Student: The target is a DUF2383 domain-containing protein from Xanthocytophaga: MDNLRKYHTSLNRLLLAQMYRTEAYKKASEGTIDIKLKRLFKDNARIGKKFIEDISLMINPLMIAETEDTDLPTHYQRTWEALPDILFGESKNTVLDQYLAGENLSFQLYTEVLNSETEFPELVRDVLLSQKEIIRYTIEEMKEMKVSKLNLFFRKFTQLRRFFIQRRIQFQ

The starting binder is this nanobody: EVQLVESGGGLVQTGDSLRLSCAASGSTISKYTMAWFRQAPGKQRELVARVLPMGFTNYADFAKVRFTISRDTAKQTVYLQMSSLRPEDTAVYYCAVGRFNKEYWGQGTQVTVSS

Predicted complex (target, then binder):
Amino acid sequence: MDNLRKYHTSLNRLLLAQMYRTEAYKKASEGTIDIKLKRLFKDNARIGKKFIEDISLMINPLMIAETEDTDLPTHYQRTWEALPDILFGESKNTVLDQYLAGENLSFQLYTEVLNSETEFPELVRDVLLSQKEIIRYTIEEMKEMKVSKLNLFFRKFTQLRRFFIQRRIQFQ
Amino acid sequence: EVQLVESGGGLVQTGDSLRLSCAASGSTISKYTMAWFRQAPGKQRELVARVLPMGFTNYADFAKVRFTISRDTAKQTVYLQMSSLRPEDTAVYYCAVGRFNKEYWGQGTQVTVSS
């Protein structure tokens, strides 16, 4: 009895988290004109819909909780609700940093659930571990998309050096 | 505390469309998971579709292409739009609503699909 309650509470927490996360990506994809960001946001919205589908199938069909009945941290909810609004007027690196913060919260939630006292059937645990790994991949993908200020600096410096070397040769 | 009344069932031919309605009273349905189930003779009741909080939806494999669940909170009604009906869709269709630890069921509406 106690484990069944913990089981449903844990899954409803992750389910609601994915609903907020997925809604944020959907809104972000509609609000951005950067083609690479838009694709990233659309892909994560699609992946999030799959996560929601998978988790909901592991919960009794009628035991899905309302937003007010879960123990989802308020900070998680507010973070993801605010993220689509950040797109306006921000650099790509700043947008990615803000979404990375949201994704780190998602990764932490999965880690906490998977390390909790709640016992999950092996198949359920495997689904949650797979979702956590996909979130980790998304975090890595976003880190790789950021423009390195150091790389940009070196490219500009190298171009200037080549220009001056070429002029020396030309005047000799 | 919640009362559910299904309507819209009947006898139709293969290939027809049918829209089932489930009217709810006693509580605002926007806060609940709303679902359609069906039970064919001699078989167990099975989930057809459900609408989750925030408008997300879920479908059984047999329903993913042909059926659409929707909710009208102003009318306190959930719908199941069924298209391309087949004889194997013949069943009693039940509306159900759930909120953590509470379930409410309608009496069901018969859908019969002839060859």
């Amino acid at each position: 009895m106690d484990n069944l309650r913990k089981y449903h509470t844990s899954l409803n927490r992750l389910l609601l988290a994915q609903m907020y996360r997925t809604e944020a990506y959907k809104k972000a994809s509609e609000g951005t004109i950067d083609i690479k960001l838009k694709r990233l946001f659309k892909d994560n919205a699609r992946i999030g819909k799959k996560f929601i589908e998978d988790i909901s199938l592991m919960i009794n069909p009628l035991m899905i909780a309302e937003t007010e009945d879960t123990d989802l941290p308020t900070h998680y909810q507010r973070t993801w609700e605010a993220l689509p609004d950040i797109l306006f007027g921000e650099s790509k690196n700043t947008v990615l940093d803000q979404y990375l913060a949201g994704e780190n919260l998602s990764f932490q939630l999965y880690t906490e659930v998977l390390n909790s006292e709640t016992e999950f059937p092996e198949l359920v645990r495997d689904v949650l571990l797979s979702q956590k790994e996909i979130i980790r991949y998304t975090i890595e993908e976003m880190k790789e998309m950021k423009v390195s200020k150091l790389n940009l600096f070196f490219r500009k410096f190298t171009q200037l050096r080549r220009f001056f070397i070429q002029r020396r040769i030309q005047f000799q | 505390e919640v009362q559910l009344v299904e309507s819209g069932g009947g006898l139709v031919q293969t290939g027809d469309s049918l829209r089932l309605s489930c009217a709810a009273s006693g509580s605002t349905i926007s806060k609940y998971t709303m679902a359609w189930f069906r039970q064919a003779p001699g078989k167990q009741r099975e989930l057809v579709a459900r609408v989750l909080p925030m408008g997300f939806t879920n479908y059984a494999d047999f329903a993913k292409v042909r059926f659409t669940i929707s909710r009208d909170t102003a009318k306190q009604t959930v719908y199941l739009q069924m298209s391309s009906l087949r004889p194997e869709d013949t069943a009693v269709y039940y509306c159900a609503v759930g909120r953590f630890n509470k379930e409410y069921w309608g009496q069901g509406t018969q859908v019969t699909v002839s060859s």

How does it sit on the target?

Tutor: Every structure and effect here is computed, not measured. Numbering is sequential along each chain, with no antibody scheme.

CDR2 lies against the target's helices. Its Leu52, Met54 and Phe56 surround target Met19, while its Arg50 and Asn58 hydrogen-bond to target Ser56. Binder Phe37, Glu103 and Trp105 gather around Leu62 in a target loop, and framework Lys64 forms a salt bridge with target Glu53.

Student: Is Met54Lys likely to make the binder stickier?

Tutor: No, likely less sticky, so the starting design remains our reference, the best so far. In CDR2, Met54 rests against target Met19, Tyr20 and Glu23. Lysine might seem a partner for that glutamate, but the variant has no reliable placement, suggesting that methionine's nonpolar packing matters more.

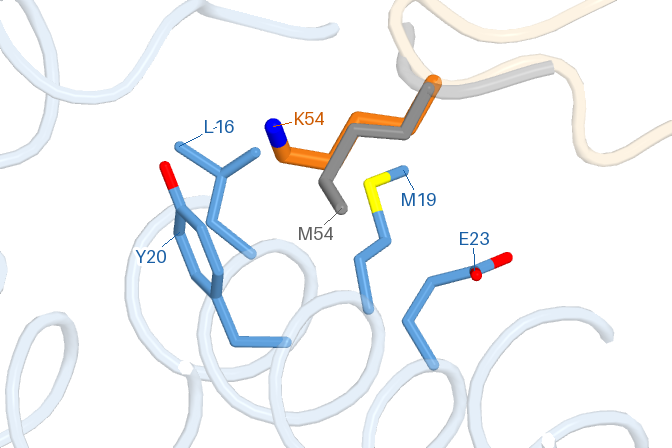
Met54Lys near target Met19, Tyr20 and Glu23, with the old side chain gray, the new one orange and target residues blue. Only one of the repeated predictions is pictured each time, with dashes for its possible hydrogen bonds; some don't hold up in repeat predictions, and the text doesn't count them.

Student: Might Ala35Asn/Leu52Ile/Gly98Pro be expected to bind more poorly?

Tutor: Yes, poorer binding is expected, and the reference stays. Ala35 in CDR1 has no consistent contact, Leu52 meets target Met19, and Gly98 in CDR3 grazes target Leu62. The variant cannot be placed with confidence. Proline may constrain the loop, but no single change can be blamed.

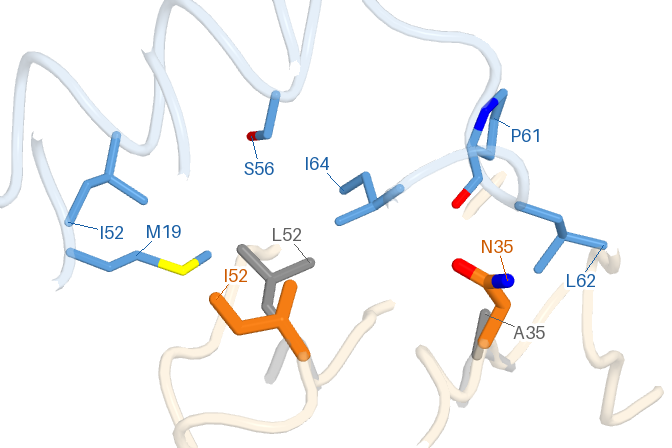
Leu52Ile and Ala35Asn overlaid on the reference pose, near target Met19, Ser56, Leu62 and Ile64.

Student: Is Phe56Leu favourable or unfavourable for binding?

Tutor: Unfavourable, by prediction, so it is dropped. This CDR2 ring covers target Met19, Thr22 and Ile52, and with leucine the binding position becomes uncertain. Leucine is also hydrophobic, but may be too small to span that patch.

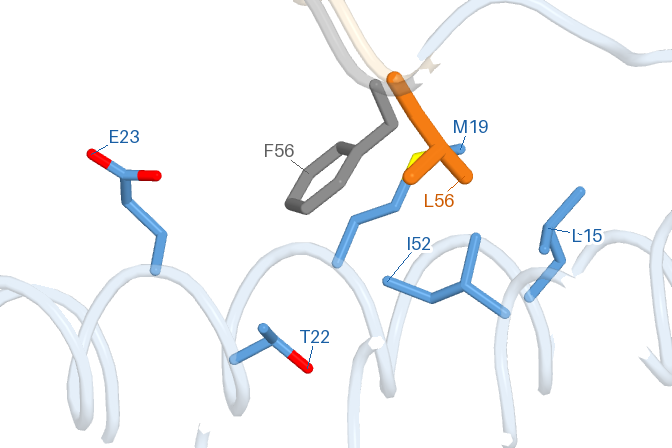
Phe56Leu overlaid on the reference pose, near target Met19, Thr22 and Ile52.

Student: Is Leu52Phe/Arg99Asn/Phe100Leu going to bind worse?

Tutor: No, it is predicted to bind far better, and becomes the reference. Binder Phe52 keeps leucine's contact with target Met19 and adds Ser56 and Ile64. In CDR3, Arg99 only brushes target Glu66, whereas Asn99 hydrogen-bonds to it and pairs backbone to backbone with target Leu62. Leu100 settles against target His8, Met63 and Ala65, where Phe100 has no steady partner.

Elsewhere, binder Asn101 gains a hydrogen bond to target Arg5, while binder Met54 and Asn58 lose their packing on target Glu23 and bond to Ser56, respectively. CDR3 seems to fit the target loop better, though the credit cannot be divided among the changes.

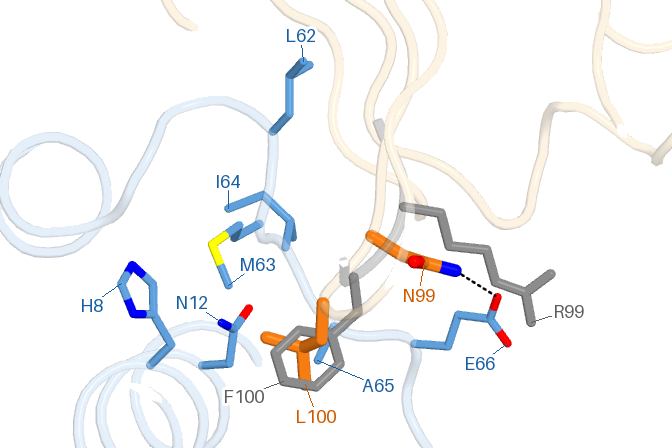
Phe100Leu and Arg99Asn near target His8, Leu62, Met63, Ala65 and Glu66.

Student: How would you characterise the impact of Gly98Phe on the bound state?

Tutor: The modelled complex is greatly destabilised, so glycine stays. It lies just within reach of target Leu62 and Ile64, and phenylalanine leaves no convincing arrangement. There may be no room for a ring, or CDR3 may need glycine's backbone freedom.

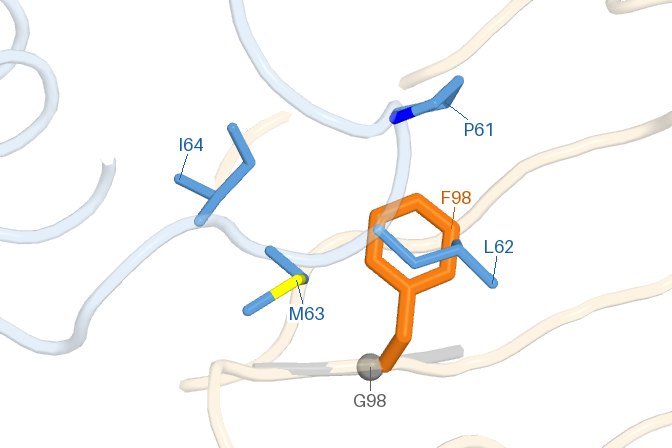
Gly98Phe overlaid on the reference pose, near target Leu62 and Ile64.

Student: Is Asn99Ile likely to make the binder stickier?

Tutor: No, likely far less sticky, and asparagine is kept. Asn99 ties CDR3 to target Leu62 and Glu66, whereas the variant finds no dependable fit. Isoleucine's side chain cannot hydrogen-bond, and its branching may also disturb the backbone pairing.

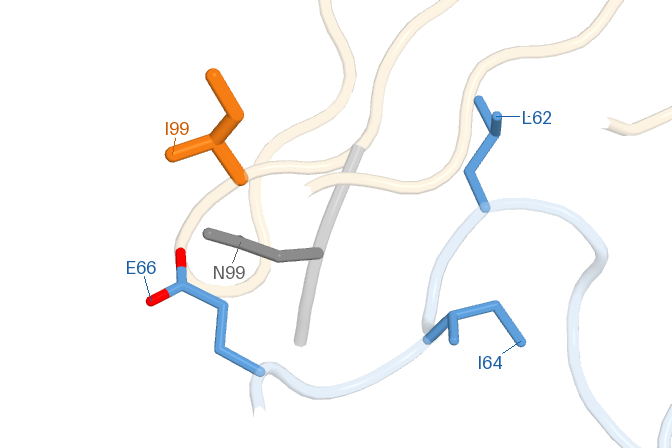
Asn99Ile overlaid on the reference pose, near target Leu62, Ile64 and Glu66.

Student: Might Phe56Ala bind more poorly?

Tutor: Yes, much poorer binding is expected, so Phe56 stays. The ring lying across target Met19, Thr22 and Ile52 is removed, and no clear docking emerges. As with leucine, the likely problem is too little hydrophobic surface.

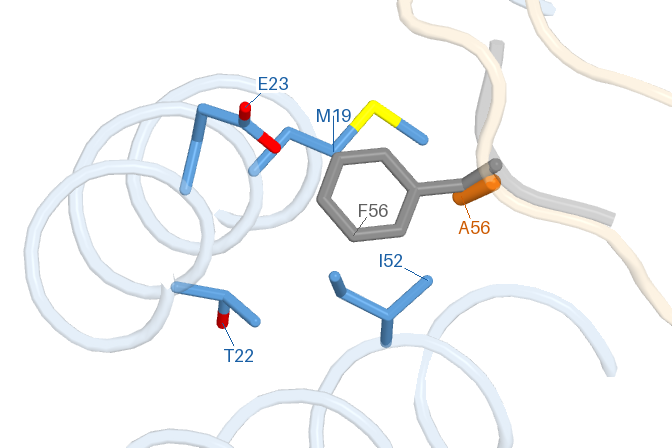
Phe56Ala overlaid on the reference pose, near target Met19, Thr22 and Ile52.

Student: Is Val97Leu/Asn99Thr/Leu100Val favourable or unfavourable?

Tutor: Strongly unfavourable in the prediction, leaving the reference unchanged. In CDR3, Val97 only skims target Leu62, but Asn99 supplies hydrogen bonds and Leu100 nestles against target His8, Met63 and Ala65. The variant's placement is unresolved. Threonine and valine may fall short of those partners, although this step cannot separate the causes.

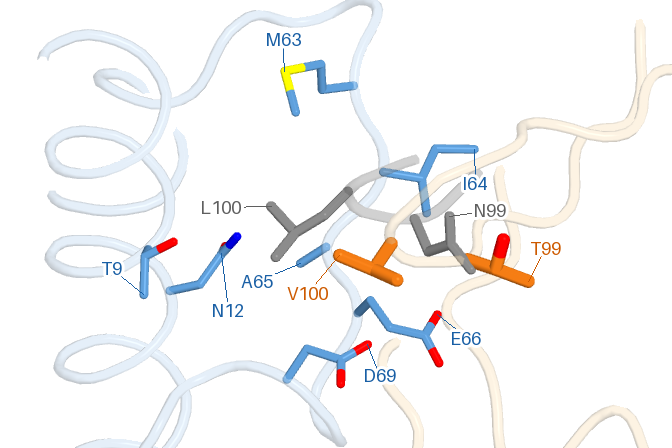
Leu100Val and Asn99Thr near target Met63, Ala65 and Glu66.

Student: Is Thr33Val going to bind worse?

Tutor: No, it should bind better, and it becomes the reference. Thr33 in CDR1 touches target Ile64, while valine touches both Ile64 and Leu62. Exchanging a hydroxyl for a methyl preserves the shape and plausibly suits these oily neighbours. Binder Lys31 also gains a salt bridge with target Glu68.

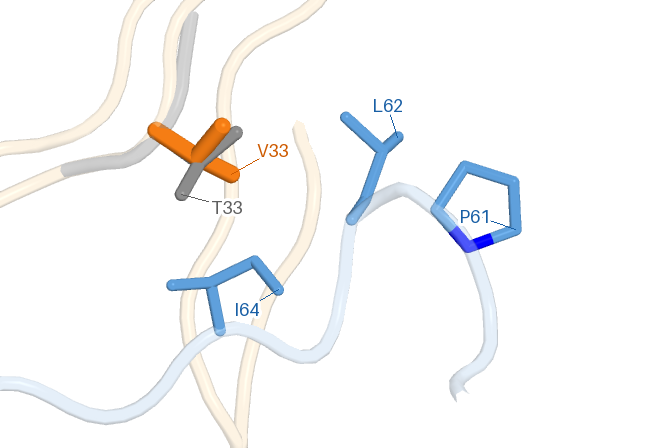
Thr33Val near target Pro61, Leu62 and Ile64.

Student: What does Val33Glu do to the bound state?

Tutor: It is predicted to destabilise it severely, so valine remains. Packing against target Leu62 and Ile64 gives way to an uncertain pose. Burying a charge there is probably costly, which fits the order at this position: valine, then threonine, then glutamate.

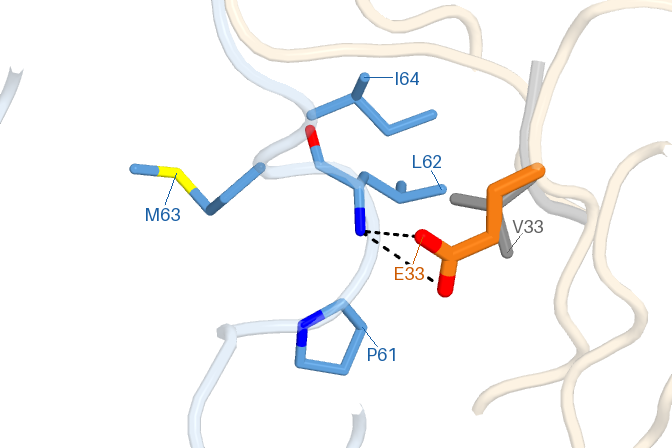
Val33Glu near target Leu62, Met63 and Ile64.

Student: Is Asn58Thr a stronger binder than the reference, or a weaker one?

Tutor: A stronger one, as modelled, and it is carried forward. By now Asn58 in CDR2 makes only glancing contact with target Glu53 and Ser56. Threonine sits against Glu53, perhaps because its compact, branched side chain fits the helix surface better.

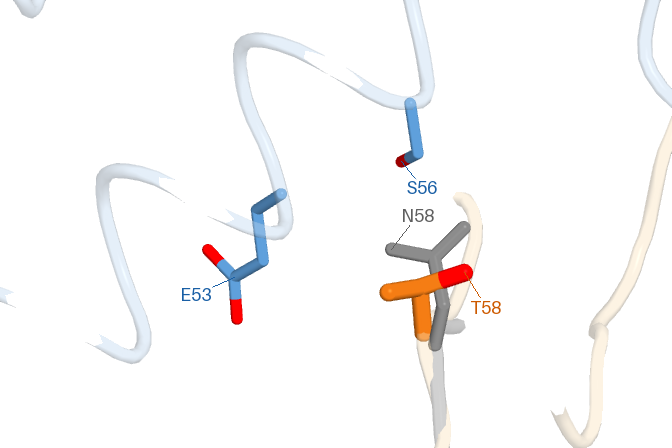
Asn58Thr near target Glu53 and Ser56.

Student: Which describes Phe56Trp, a stronger binder or a weaker one?

Tutor: A weaker one is predicted, so phenylalanine stays. Tryptophan reaches the same target residues, Met19, Thr22 and Ile52, but binder Thr58 loses its contact with target Glu53. The larger ring may shift its surroundings. With leucine and alanine also worse, the patch seems sized for phenylalanine.

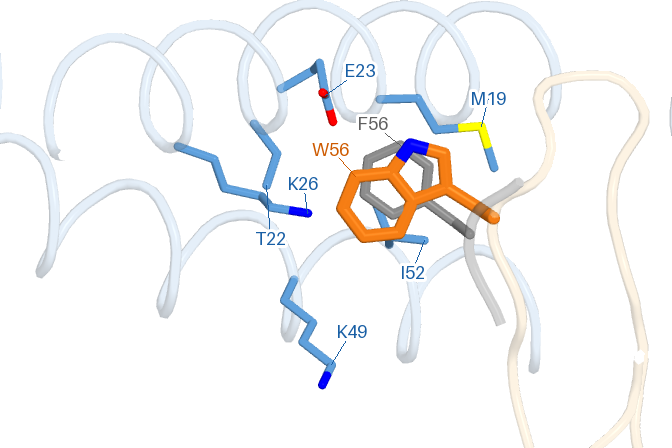
Phe56Trp near target Met19, Thr22 and Ile52.

Student: Is Val97Leu alone likely to make the binder stickier?

Tutor: No, likely about unchanged, and the reference keeps valine. Either residue scarcely reaches target Leu62. This suggests that the earlier loss with Val97Leu/Asn99Thr/Leu100Val comes from one or both of the other changes, though the reference now differs.

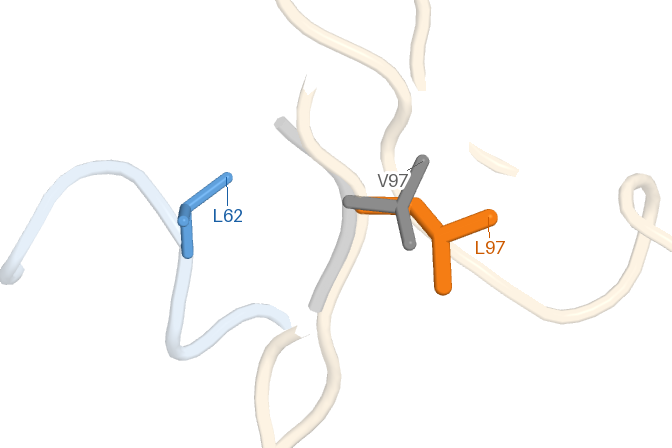
Val97Leu near target Leu62.

Student: Might Arg50Leu/Phe56Leu/Leu100Val bind more poorly?

Tutor: Yes, far poorer binding is expected, and none is kept. In CDR2, Arg50 hydrogen-bonds to target Ser56 and to the backbones of Ser56 and Pro61, which a leucine side chain cannot do. Binder Phe56, on the helical patch, and Leu100, on target Met63 and Ala65, both shrink. No trustworthy pose results. Phe56Leu is unfavourable alone in an earlier step, but the others' shares are unknown.

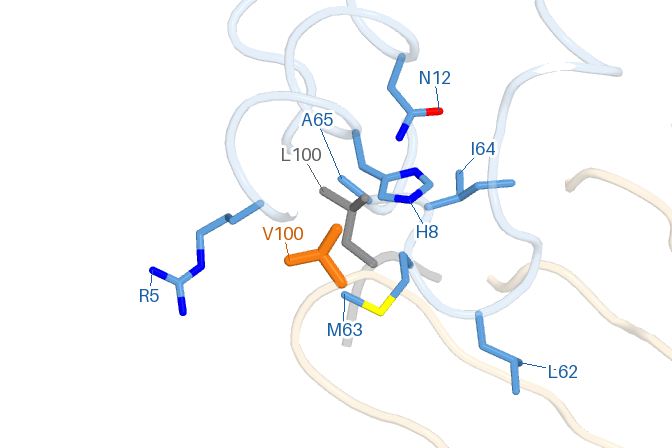
Leu100Val near target His8, Met63 and Ala65.

Student: Is Phe52Leu/Asn101Phe/Glu103Tyr favourable or unfavourable?

Tutor: It is computed to be very unfavourable, so the reference stands. Binder Phe52 now contacts target Leu15, Met19, Ser56 and Ile64. In CDR3, Asn101 bonds to target Arg5 and Glu103 leans on target Leu62. The variant has no well-defined position, so its contacts cannot tell us whether lost packing, a lost hydrogen bond or added bulk is responsible.

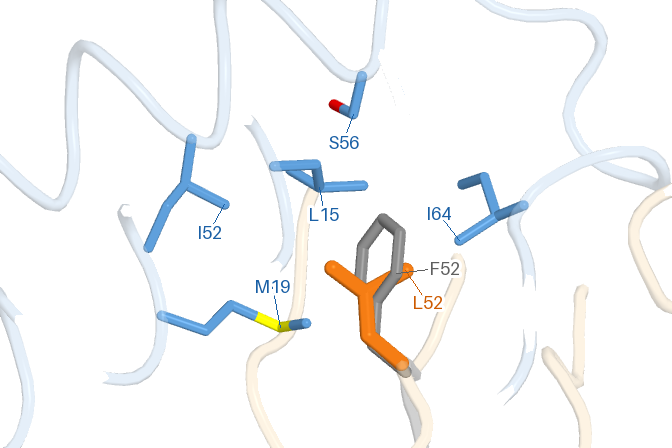
Phe52Leu near target Leu15, Met19, Ser56 and Ile64.

Student: Which design comes out best overall?

Tutor: Thr33Val/Leu52Phe/Asn58Thr/Arg99Asn/Phe100Leu, which has a confidently modelled interface and is predicted to bind far better than the start. Its sequence is: EVQLVESGGGLVQTGDSLRLSCAASGSTISKYVMAWFRQAPGKQRELVARVFPMGFTTYADFAKVRFTISRDTAKQTVYLQMSSLRPEDTAVYYCAVGNLNKEYWGQGTQVTVSS

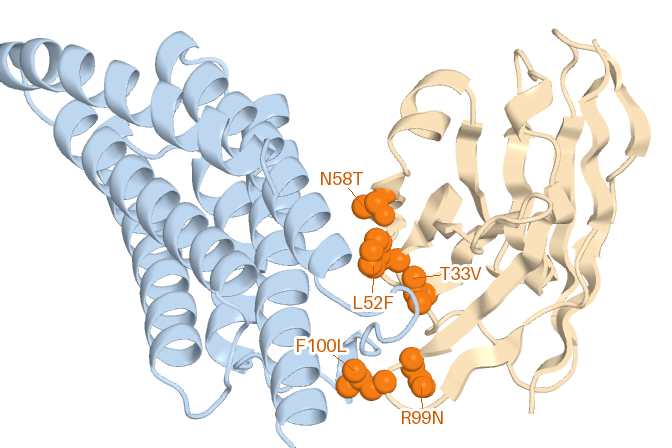
The whole final complex, with the target pale blue, the binder pale orange and side chains that differ from the start as orange spheres.

Student: What does this target want from a binder?

Tutor: The predictions favour well-fitted hydrophobic cover over two areas. On the helical surface around target Met19, that means the binder's Phe52, Met54 and Phe56, with phenylalanine beating both smaller and larger replacements at 56. Compact Thr58 adds contact with target Glu53. At the target loop around Leu62 and Ile64, they favour a small nonpolar valine at binder position 33, alongside framework Phe37 and Trp105, with Leu100 covering target Met63 and Ala65.

Polar links accompany this packing: binder Arg50 to target Ser56 and Pro61, binder Asn99 to target Leu62 and Glu66, and binder Asn101 to target Arg5. The case for binder positions 50, 52, 100 and 101 is less direct, since they change only in combinations.

The predictions argue against charge, as glutamate at binder position 33 or lysine at 54, against a bulky ring in place of Gly98, against resizing Phe56, and against trading Asn99 for a branched hydrophobic residue.